# A nanobody against photosystem reaction center subunit H

The target is photosystem reaction center subunit H from an unclassified Bradyrhizobium.

Target sequence, possibly a single domain: MVAVKSRAFCILREFEQAQAELIGKAVALSDGKAGTVERLHLDEFHGLRIELGGHEGRWPVSTIKFAQT

Starting nanobody, numbered sequentially rather than by an antibody scheme: DVQLVESGGGSVQAGGSLRLSCAASGKNVRLYIAGWFRQAPGKEREGVAAGDFRTGTTYYADSVKGRFTVSLDNAENTVYLQMNSLKPEDTALYYCAAVIEFDDPSGDYYSQHYWGQGTQVTVSS

Computed backbone of the complex, before any changes:
């Protein structure tokens, strides 16, 4: 996140990492919702967000409290 | 299914030029962010140049500024890398990377990251 001059590189690396680590994983959010991460979204304003199976909506990756390994 | 198709790599003498291209295949897809990374033997993969297809903004590693130019073609879902004044230290396997946005028929959307297959660039002294 420190590399302001290379924001696009940070987005590419961060999205790749989230995709590899989260897609298909069961997670629990800070508000108690739980489900399998099914899709990712890149929101211009809010950044990287996830979509959970069984729930409507998109949540910031920062709200993930537990992720199954 | 979506693929990033790279072309344009090869061997050149120092001081020469090459142009790489990377096109996204598939229906109802758009490049969101795309760029080029490279990896030389024994080194970590590093970012080279990238662009944001929504704003047109481009970004470069300090080591290539003034020599490399990234170009974006929204109509063709293609990112290009023009490499001028090539040096032996530019020798590497060059990878296209992109976050691609998919439009769902219901008007929803999602994104995925893809790598291209990599294309070798070799610069001889």
């Amino acid at each position: 996140m420190v590399a302001v001059k290379s924001r696009a590189f940070c987005i590419l690396r961060e999205f790749e990492q989230a995709q590899a680590e989260l897609i298909g994983k069961a997670v629990a959010l800070s508000d108690g919702k739980a489900g399998t991460v099914e899709r990712l979204h890149l929101d211009e304003f809010h950044g990287l967000r996830i979509e959970l199976g069984g729930h409507e909506g998109r949540w910031p990756v920062s709200t993930i409290k537990f992720a199954q390994t | 299914d979506v693929q990033l198709v790279e072309s344009g790599g090869g061997s050149v003498q120092a001081g020469g030029s090459l142009r790489l291209s990377c096109a996204a295949s598939g229906k109802n897809v758009r490049l969101y962010i795309a760029g080029w990374f490279r990896q030389a033997p024994g080194k970590e993969r590093e970012g080279v140049a990238a662009g944001d297809f929504r704003t047109g903004t481009t970004y470069y590693a300090d080591s290539v500024k003034g020599r490399f130019t990234v170009s974006l073609d929204n109509a063709e879902n293609t990112v290009y890398l023009q490499m001028n004044s090539l040096k032996p230290e530019d020798t590497a396997l060059y990878y296209c990377a992109a976050v691609i946005e998919f439009d769902d028929p219901s008007g929803d959307y999602y994104s995925q990251h893809y790598w291209g297959q990599g294309t070798q660039v070799t610069v001889s002294s």

Every structure and binding outcome here is a computed prediction, not a measurement.

## The binder's CDR2 and CDR3

Q: In round 1, what happens when the binder takes the mutations A50→L and Y110→F?

A: The variant is far inferior by the score, and the starting design remains the baseline. There, binder A50 rests against the target's helical F9, and binder Y110 against target R39. The variant has no reliable predicted placement. Leucine may crowd a space suited to alanine, but the loss of the tyrosine hydroxyl could also be responsible.

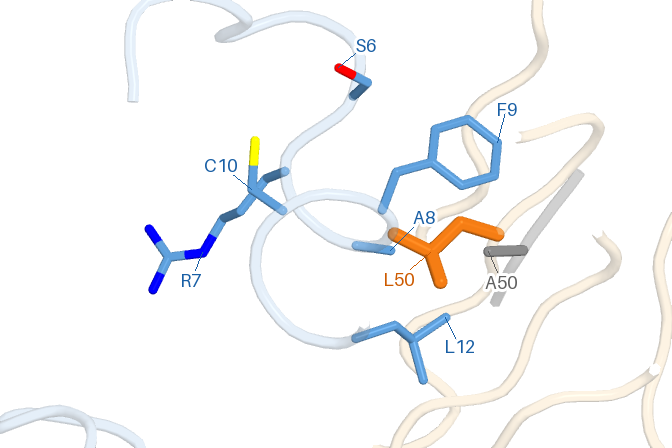
Binder A50→L is overlaid on the earlier pose near target A8, F9 and L12, with the old side chain gray, the new one orange and target residues blue. The close-ups each come from a single predicted structure, whose polar contacts are dashed; the discussion ignores those that don't recur across predictions.

Q: Round 2 tries S111→D in the binder's CDR3. How does it fare?

A: By the score it is far inferior, and it is dropped. Binder S111 lies against target F15 and forms a backbone-to-backbone hydrogen bond with the target's strand residue L40. With aspartate, no convincing complex emerges. A charge may be hard to accommodate so near the target backbone, at least within this binder sequence.

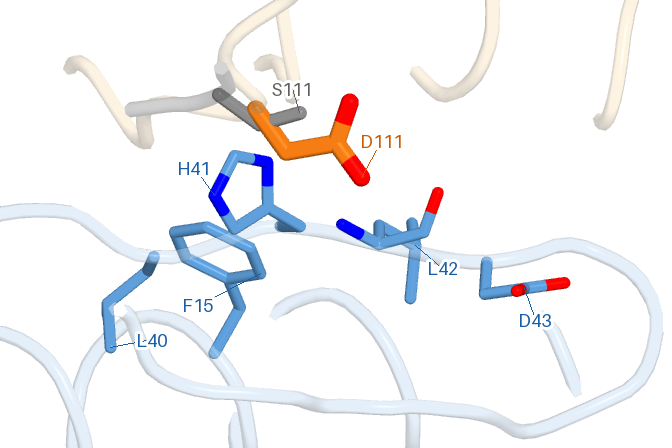
Binder S111→D is overlaid on the earlier pose beside target F15, L40, H41 and L42.

Q: What does the binder's H113→F do in round 3?

A: It is superior by the score and becomes the baseline. Binder H113 sits against L12, F15 and E16 on the target helix and hydrogen-bonds to the backbone of L12. Phenylalanine gives up that bond but keeps the packing and the backbone hydrogen bond to target Q19. Elsewhere, binder Y32 gains a hydrogen bond to the backbone of target L42. A nonpolar ring probably suits the leucine and phenylalanine neighbours well enough to outweigh the lost bond.

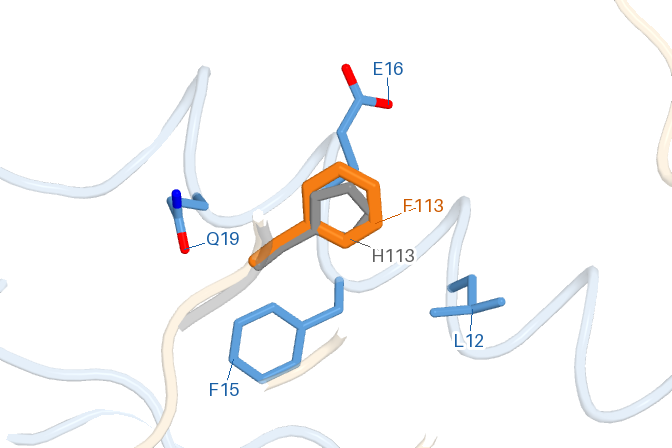
Binder H113→F is shown with target L12, F15, E16 and Q19.

## The binder's loops along the target's strands and helix

Q: Round 4 enlarges a ring in the binder's CDR1 with Y32→W. What follows?

A: The result is inferior by the score, so tyrosine stays. Binder Y32 touches target L42 and hydrogen-bonds to its backbone. Tryptophan spreads across target L42, D43 and E44 without making that bond. The wider contact, partly with acidic residues, apparently does not compensate.

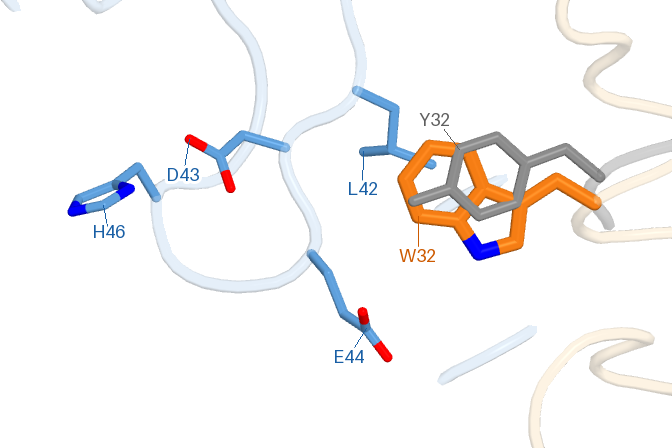
Binder Y32→W appears beside target L42, D43, E44 and H46.

Q: What comes of removing a binder CDR3 charge with D104→Q in round 5?

A: The two designs are about level by the score, and the baseline holds. A salt bridge to target R39 becomes a hydrogen bond, while binder Y32 loses its bond to the target L42 backbone and picks up contact with target H46. A neutral polar partner seems to serve R39 about as well.

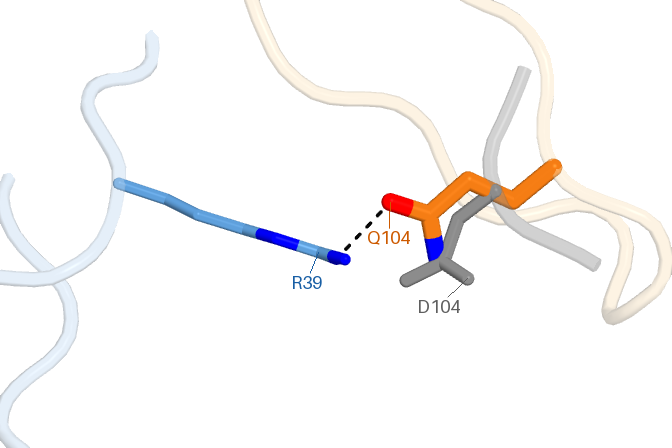
Binder D104→Q is drawn with target R39.

Q: Round 6 pairs G35→A in the binder's CDR1 with Y59→F in its CDR2. Where does that land?

A: It is comparable by the score, and neither mutation is kept. Binder G35 only grazes target L12, whereas alanine reaches target F9. The ring at binder position 59 moves from target A8 to S6 and F9. Binder D108 gains a salt bridge to target R39, but binder Y32 loses its hold on target L42, and binder F37 leaves target L12. The gains and losses may cancel.

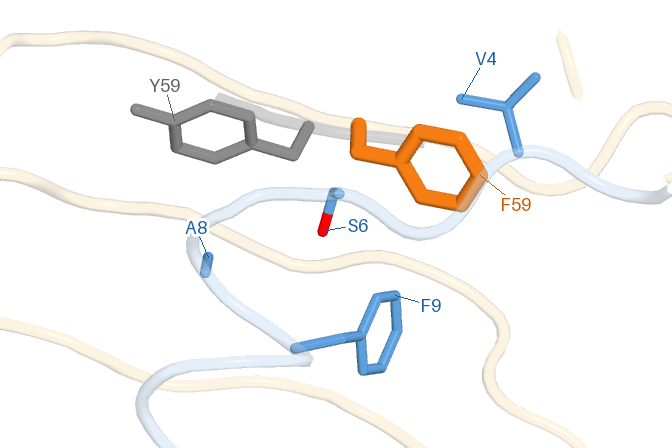
Binder Y59→F is shown near target V4, S6, A8 and F9.

Q: How does the binder respond to F113→R in round 7?

A: It comes out far inferior by the score, so phenylalanine remains. The ring covers target L12, F15 and E16, while the arginine variant cannot be placed with confidence. Although E16 offers an opposite charge, the nonpolar part of this patch probably matters more.

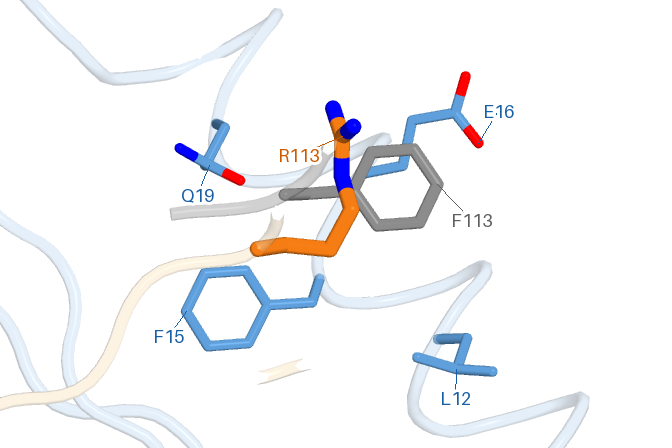
Binder F113→R appears with target L12, F15, E16 and Q19.

Q: Round 8 changes the binder's CDR1 twice, with Y32→N and G35→L. What is the result?

A: Far inferior by the score, this pair is discarded. In the baseline, binder Y32 engages target L42 and binder G35 just brushes target L12. The variant gives no trustworthy structure to compare. Leucine may be too bulky for the glycine site, or asparagine too polar for L42, and this round cannot separate the two.

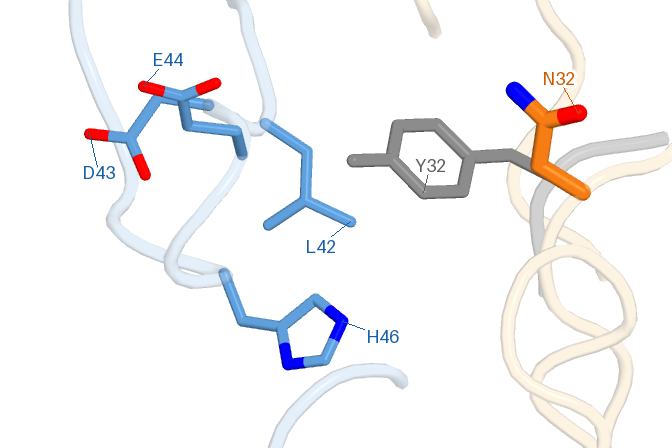
Binder Y32→N is overlaid on the earlier pose near target L42, D43, E44 and H46.

## The surface around target F15

Q: What about V99→F, in the binder's CDR3, in round 9?

A: This variant is far inferior by the score and goes no further. Binder V99 sits against target F15, and with phenylalanine the binding arrangement becomes uncertain. Both side chains are hydrophobic, so the likely difficulty is fitting a large, rigid ring.

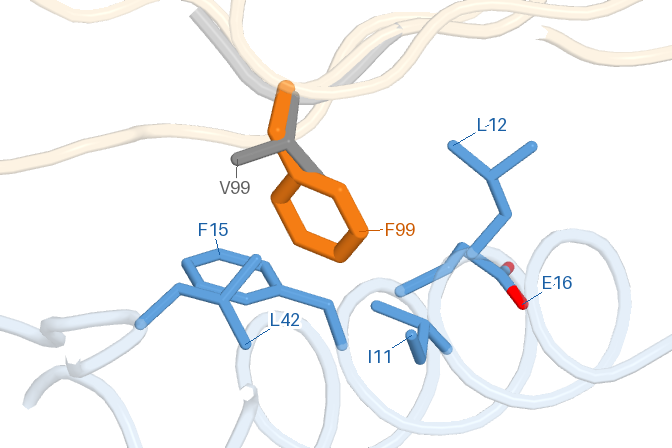
Binder V99→F is overlaid on the earlier pose among target I11, L12, F15 and L42.

Q: Round 10 gives the binder Y32→I and V99→I. How do they do?

A: Together they are superior by the score, and both enter the baseline. Where valine meets only target F15, binder I99 meets target I11, L12, F15 and L42. Binder I32 loses tyrosine's hydrogen bond and scarcely reaches target L42. One extra carbon at position 99 plausibly fills a hydrophobic gap, though neither mutation is tested alone.

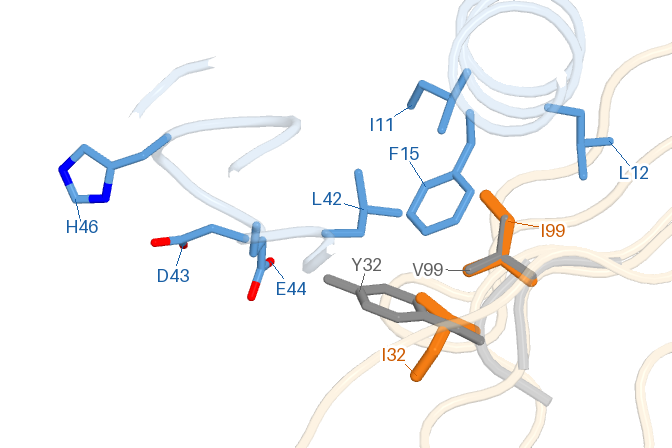
Binder V99→I and Y32→I are shown with target I11, L12, F15 and L42.

Q: What is the effect of the binder's Q112→S in round 11?

A: By the score little changes, and glutamine is retained. Either side chain merely skims target F15 and Q19, which suggests that this CDR3 position contributes little. Binder Y59 also loses contact with target R7, at no evident cost.

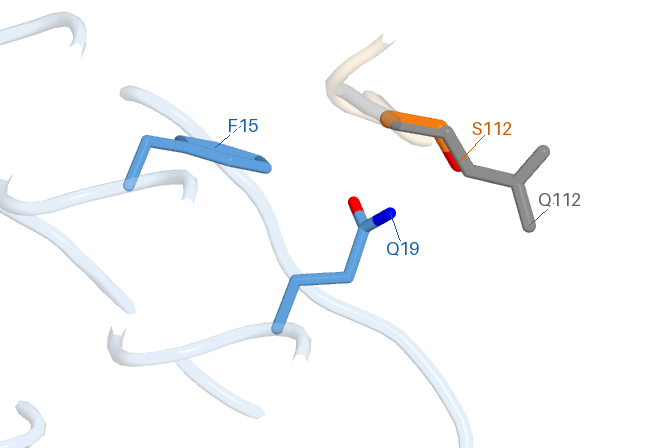
Binder Q112→S is drawn beside target F15 and Q19.

Q: Round 12 combines the binder's I99→F and Y109→F. What happens?

A: The combination is far inferior by the score and is set aside. In the baseline, binder I99 nestles among hydrophobic target residues, while binder Y109 lies against target R58 and bonds through its backbone to target H41. No dependable pose is found for the variant. Round 9 makes phenylalanine at 99 the likelier cause, without clearing the other mutation.

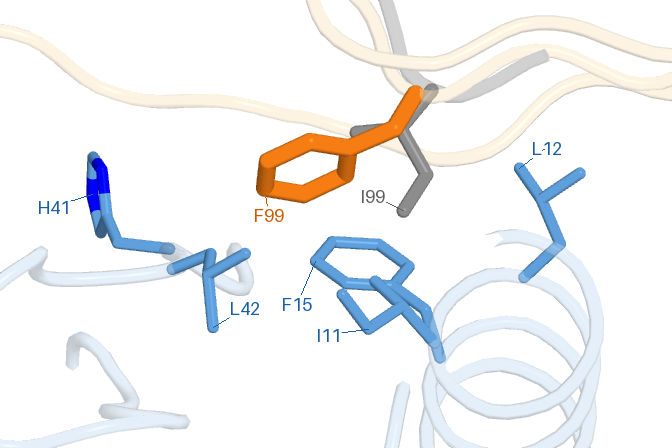
Binder I99→F appears among target I11, L12, F15, H41 and L42.

Q: How do the binder's I33→L and I99→V fare in round 13?

A: They are roughly equivalent to the baseline by the score, so both isoleucines stay. In CDR1, binder L33 keeps target I11, L12 and L42 but loses A8. Binder V99 keeps target F15 and L42 but loses I11 and L12, while binder F37 gains target F9. This region seems to tolerate modest aliphatic swaps, a further reason not to credit round 10 to I99 alone.

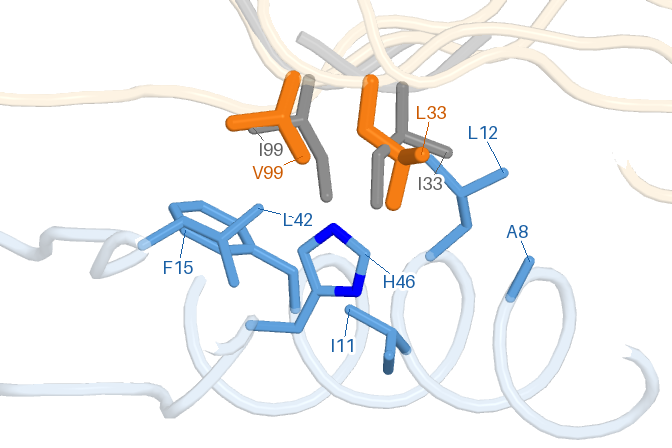
Binder I33→L and I99→V are shown with target A8, I11, L12, F15 and L42.

Q: Round 14 brings D108→N and F113→M to the binder's CDR3. What is the verdict?

A: The pair is inferior by the score and is not adopted. Binder D108 forms a salt bridge with target R58 while sitting near the like-charged target E51. Asparagine removes both interactions and hardly touches R58. Methionine keeps the same partners as binder F113, and binder F37 loses target R13. Either the missing salt bridge or the exchange of a flat ring for a flexible chain could account for the drop.

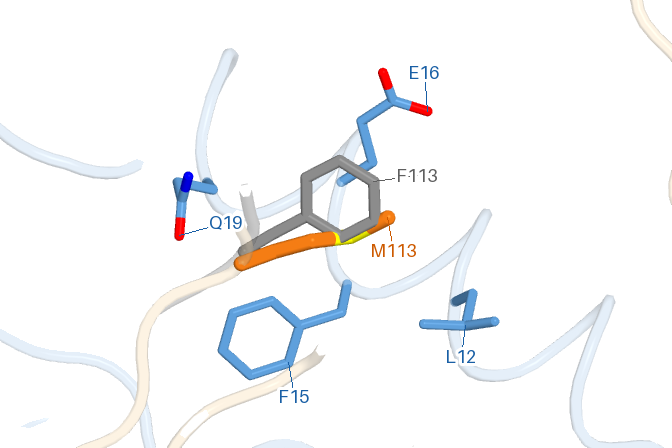
Binder F113→M is drawn against target L12, F15, E16 and Q19.

Q: What does one added hydroxyl, the binder's F113→Y, do in round 15?

A: Tyrosine proves inferior by the score, and F113 stands. The new ring keeps the old contacts and adds a hydrogen bond to target E16, but binder framework residue W115 loses its own bond to E16. Binder F37 also gains contact with target F9. The hydroxyl may simply displace an existing partner while making a largely nonpolar contact more polar.

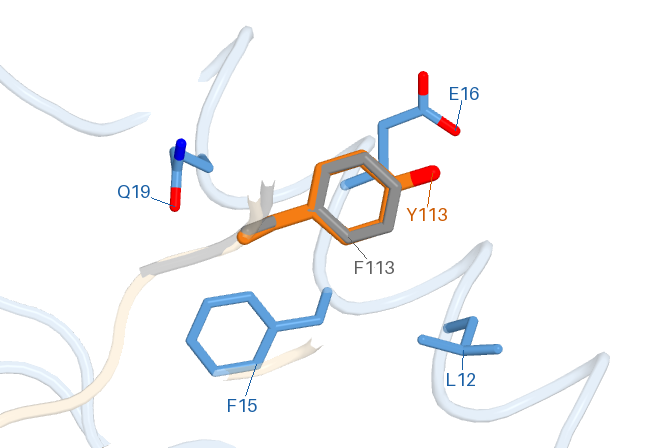
Binder F113→Y appears beside target L12, F15, E16 and Q19.

## The CDR3 stretch beside target L40 and H41

Q: Round 16 puts P105→S and S111→D into the binder. How does it compare?

A: It is superior by the score, and both mutations join the baseline. Binder position 105 has no consistent target contact as either residue. Binder D111 keeps serine's contact with target F15 and the backbone pairing with target L40, then adds packing on target H41 and a hydrogen bond to the target L42 backbone. Binder F37 gains target F9, while binder I99 loses target I11 and L42.

The same aspartate is far inferior by the score in round 2, so context matters. Removing proline may let the loop adjust, or the mutations adopted in between may help; the contacts do not settle which.

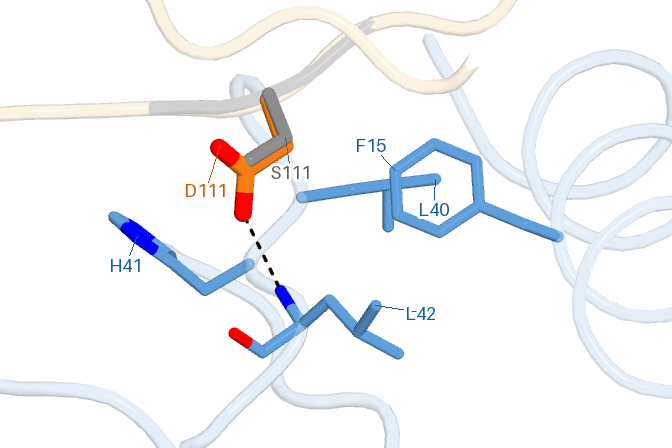
Binder S111→D is shown with target F15, L40, H41 and L42.

Q: In round 17, what follows from adding a charge to the binder with Q112→R?

A: The design is essentially tied by the score, leaving the baseline unchanged. Like glutamine, arginine makes only glancing contact with target F15 and Q19, so its charge seems to find no use there. Binder I99 regains target I11 without apparent benefit.

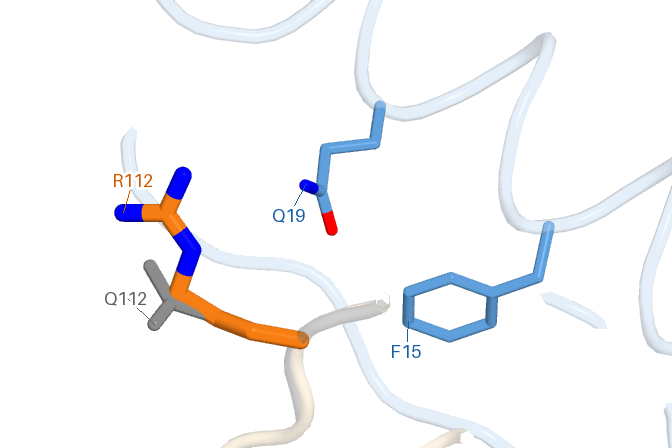
Binder Q112→R is drawn near target F15 and Q19.

Q: Round 18 couples the binder's Y109→S with Q112→R. What results?

A: By the score it is on a par with the baseline, and neither mutation is carried forward. Binder position 109 bonds to target H41 and R58 through its backbone, which serine does too, so the ring appears dispensable. Binder R112 again stays at the fringe of target F15 and Q19.

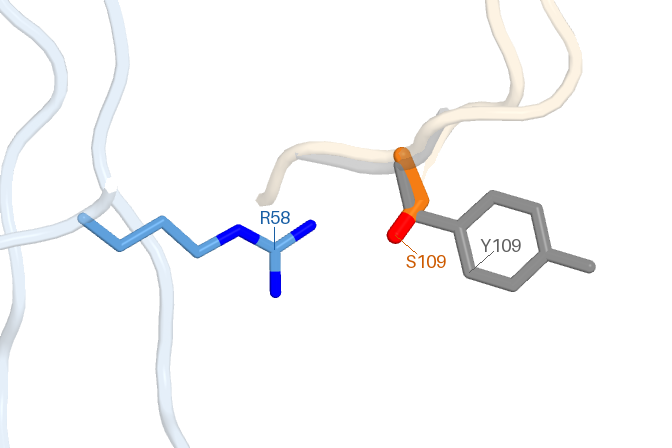
Binder Y109→S appears beside target R58.

## The whole interface

The best design is the round 16 baseline, carrying Y32→I, V99→I, P105→S, S111→D and H113→F. It is far superior to the start by the score, and its interface is predicted with confidence.

Final sequence: DVQLVESGGGSVQAGGSLRLSCAASGKNVRLIIAGWFRQAPGKEREGVAAGDFRTGTTYYADSVKGRFTVSLDNAENTVYLQMNSLKPEDTALYYCAAIIEFDDSSGDYYDQFYWGQGTQVTVSS

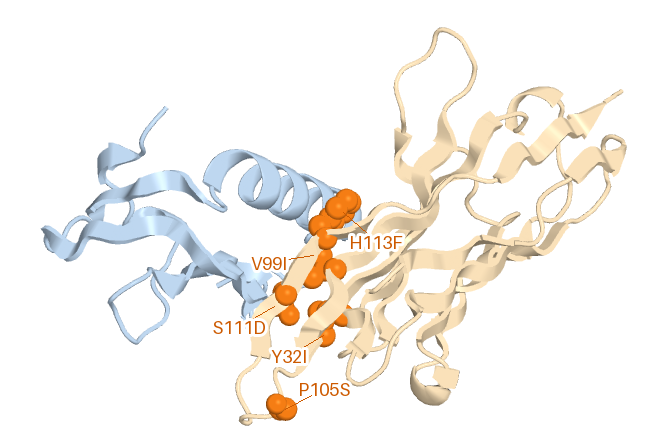
The final complex shows the target in pale blue and the binder in pale orange, with side chains that differ from the start as orange spheres.

Against the target helix, the predictions favor closely fitted nonpolar side chains. Phenylalanine is the best residue tried at binder position 113, facing target L12 and F15, and aliphatic residues suit binder positions 33 and 99. Binder F37 and A50 cover target F9, and binder W115 hydrogen-bonds to target E16.

Along the target strand, the favored design uses backbone hydrogen bonds from binder positions 109 and 111, with aspartate at 111 favored only alongside S105 and the earlier mutations. Binder D108 and D104 pair with target R58 and R39, although glutamine also serves at 104. The side chains at binder positions 109 and 112 have room to vary.

The predictions argue against phenylalanine at binder position 99, arginine or tyrosine at 113, and tryptophan at 32. Leucine at the small binder positions 35 and 50 is also suspect, though each is tested only with a second mutation.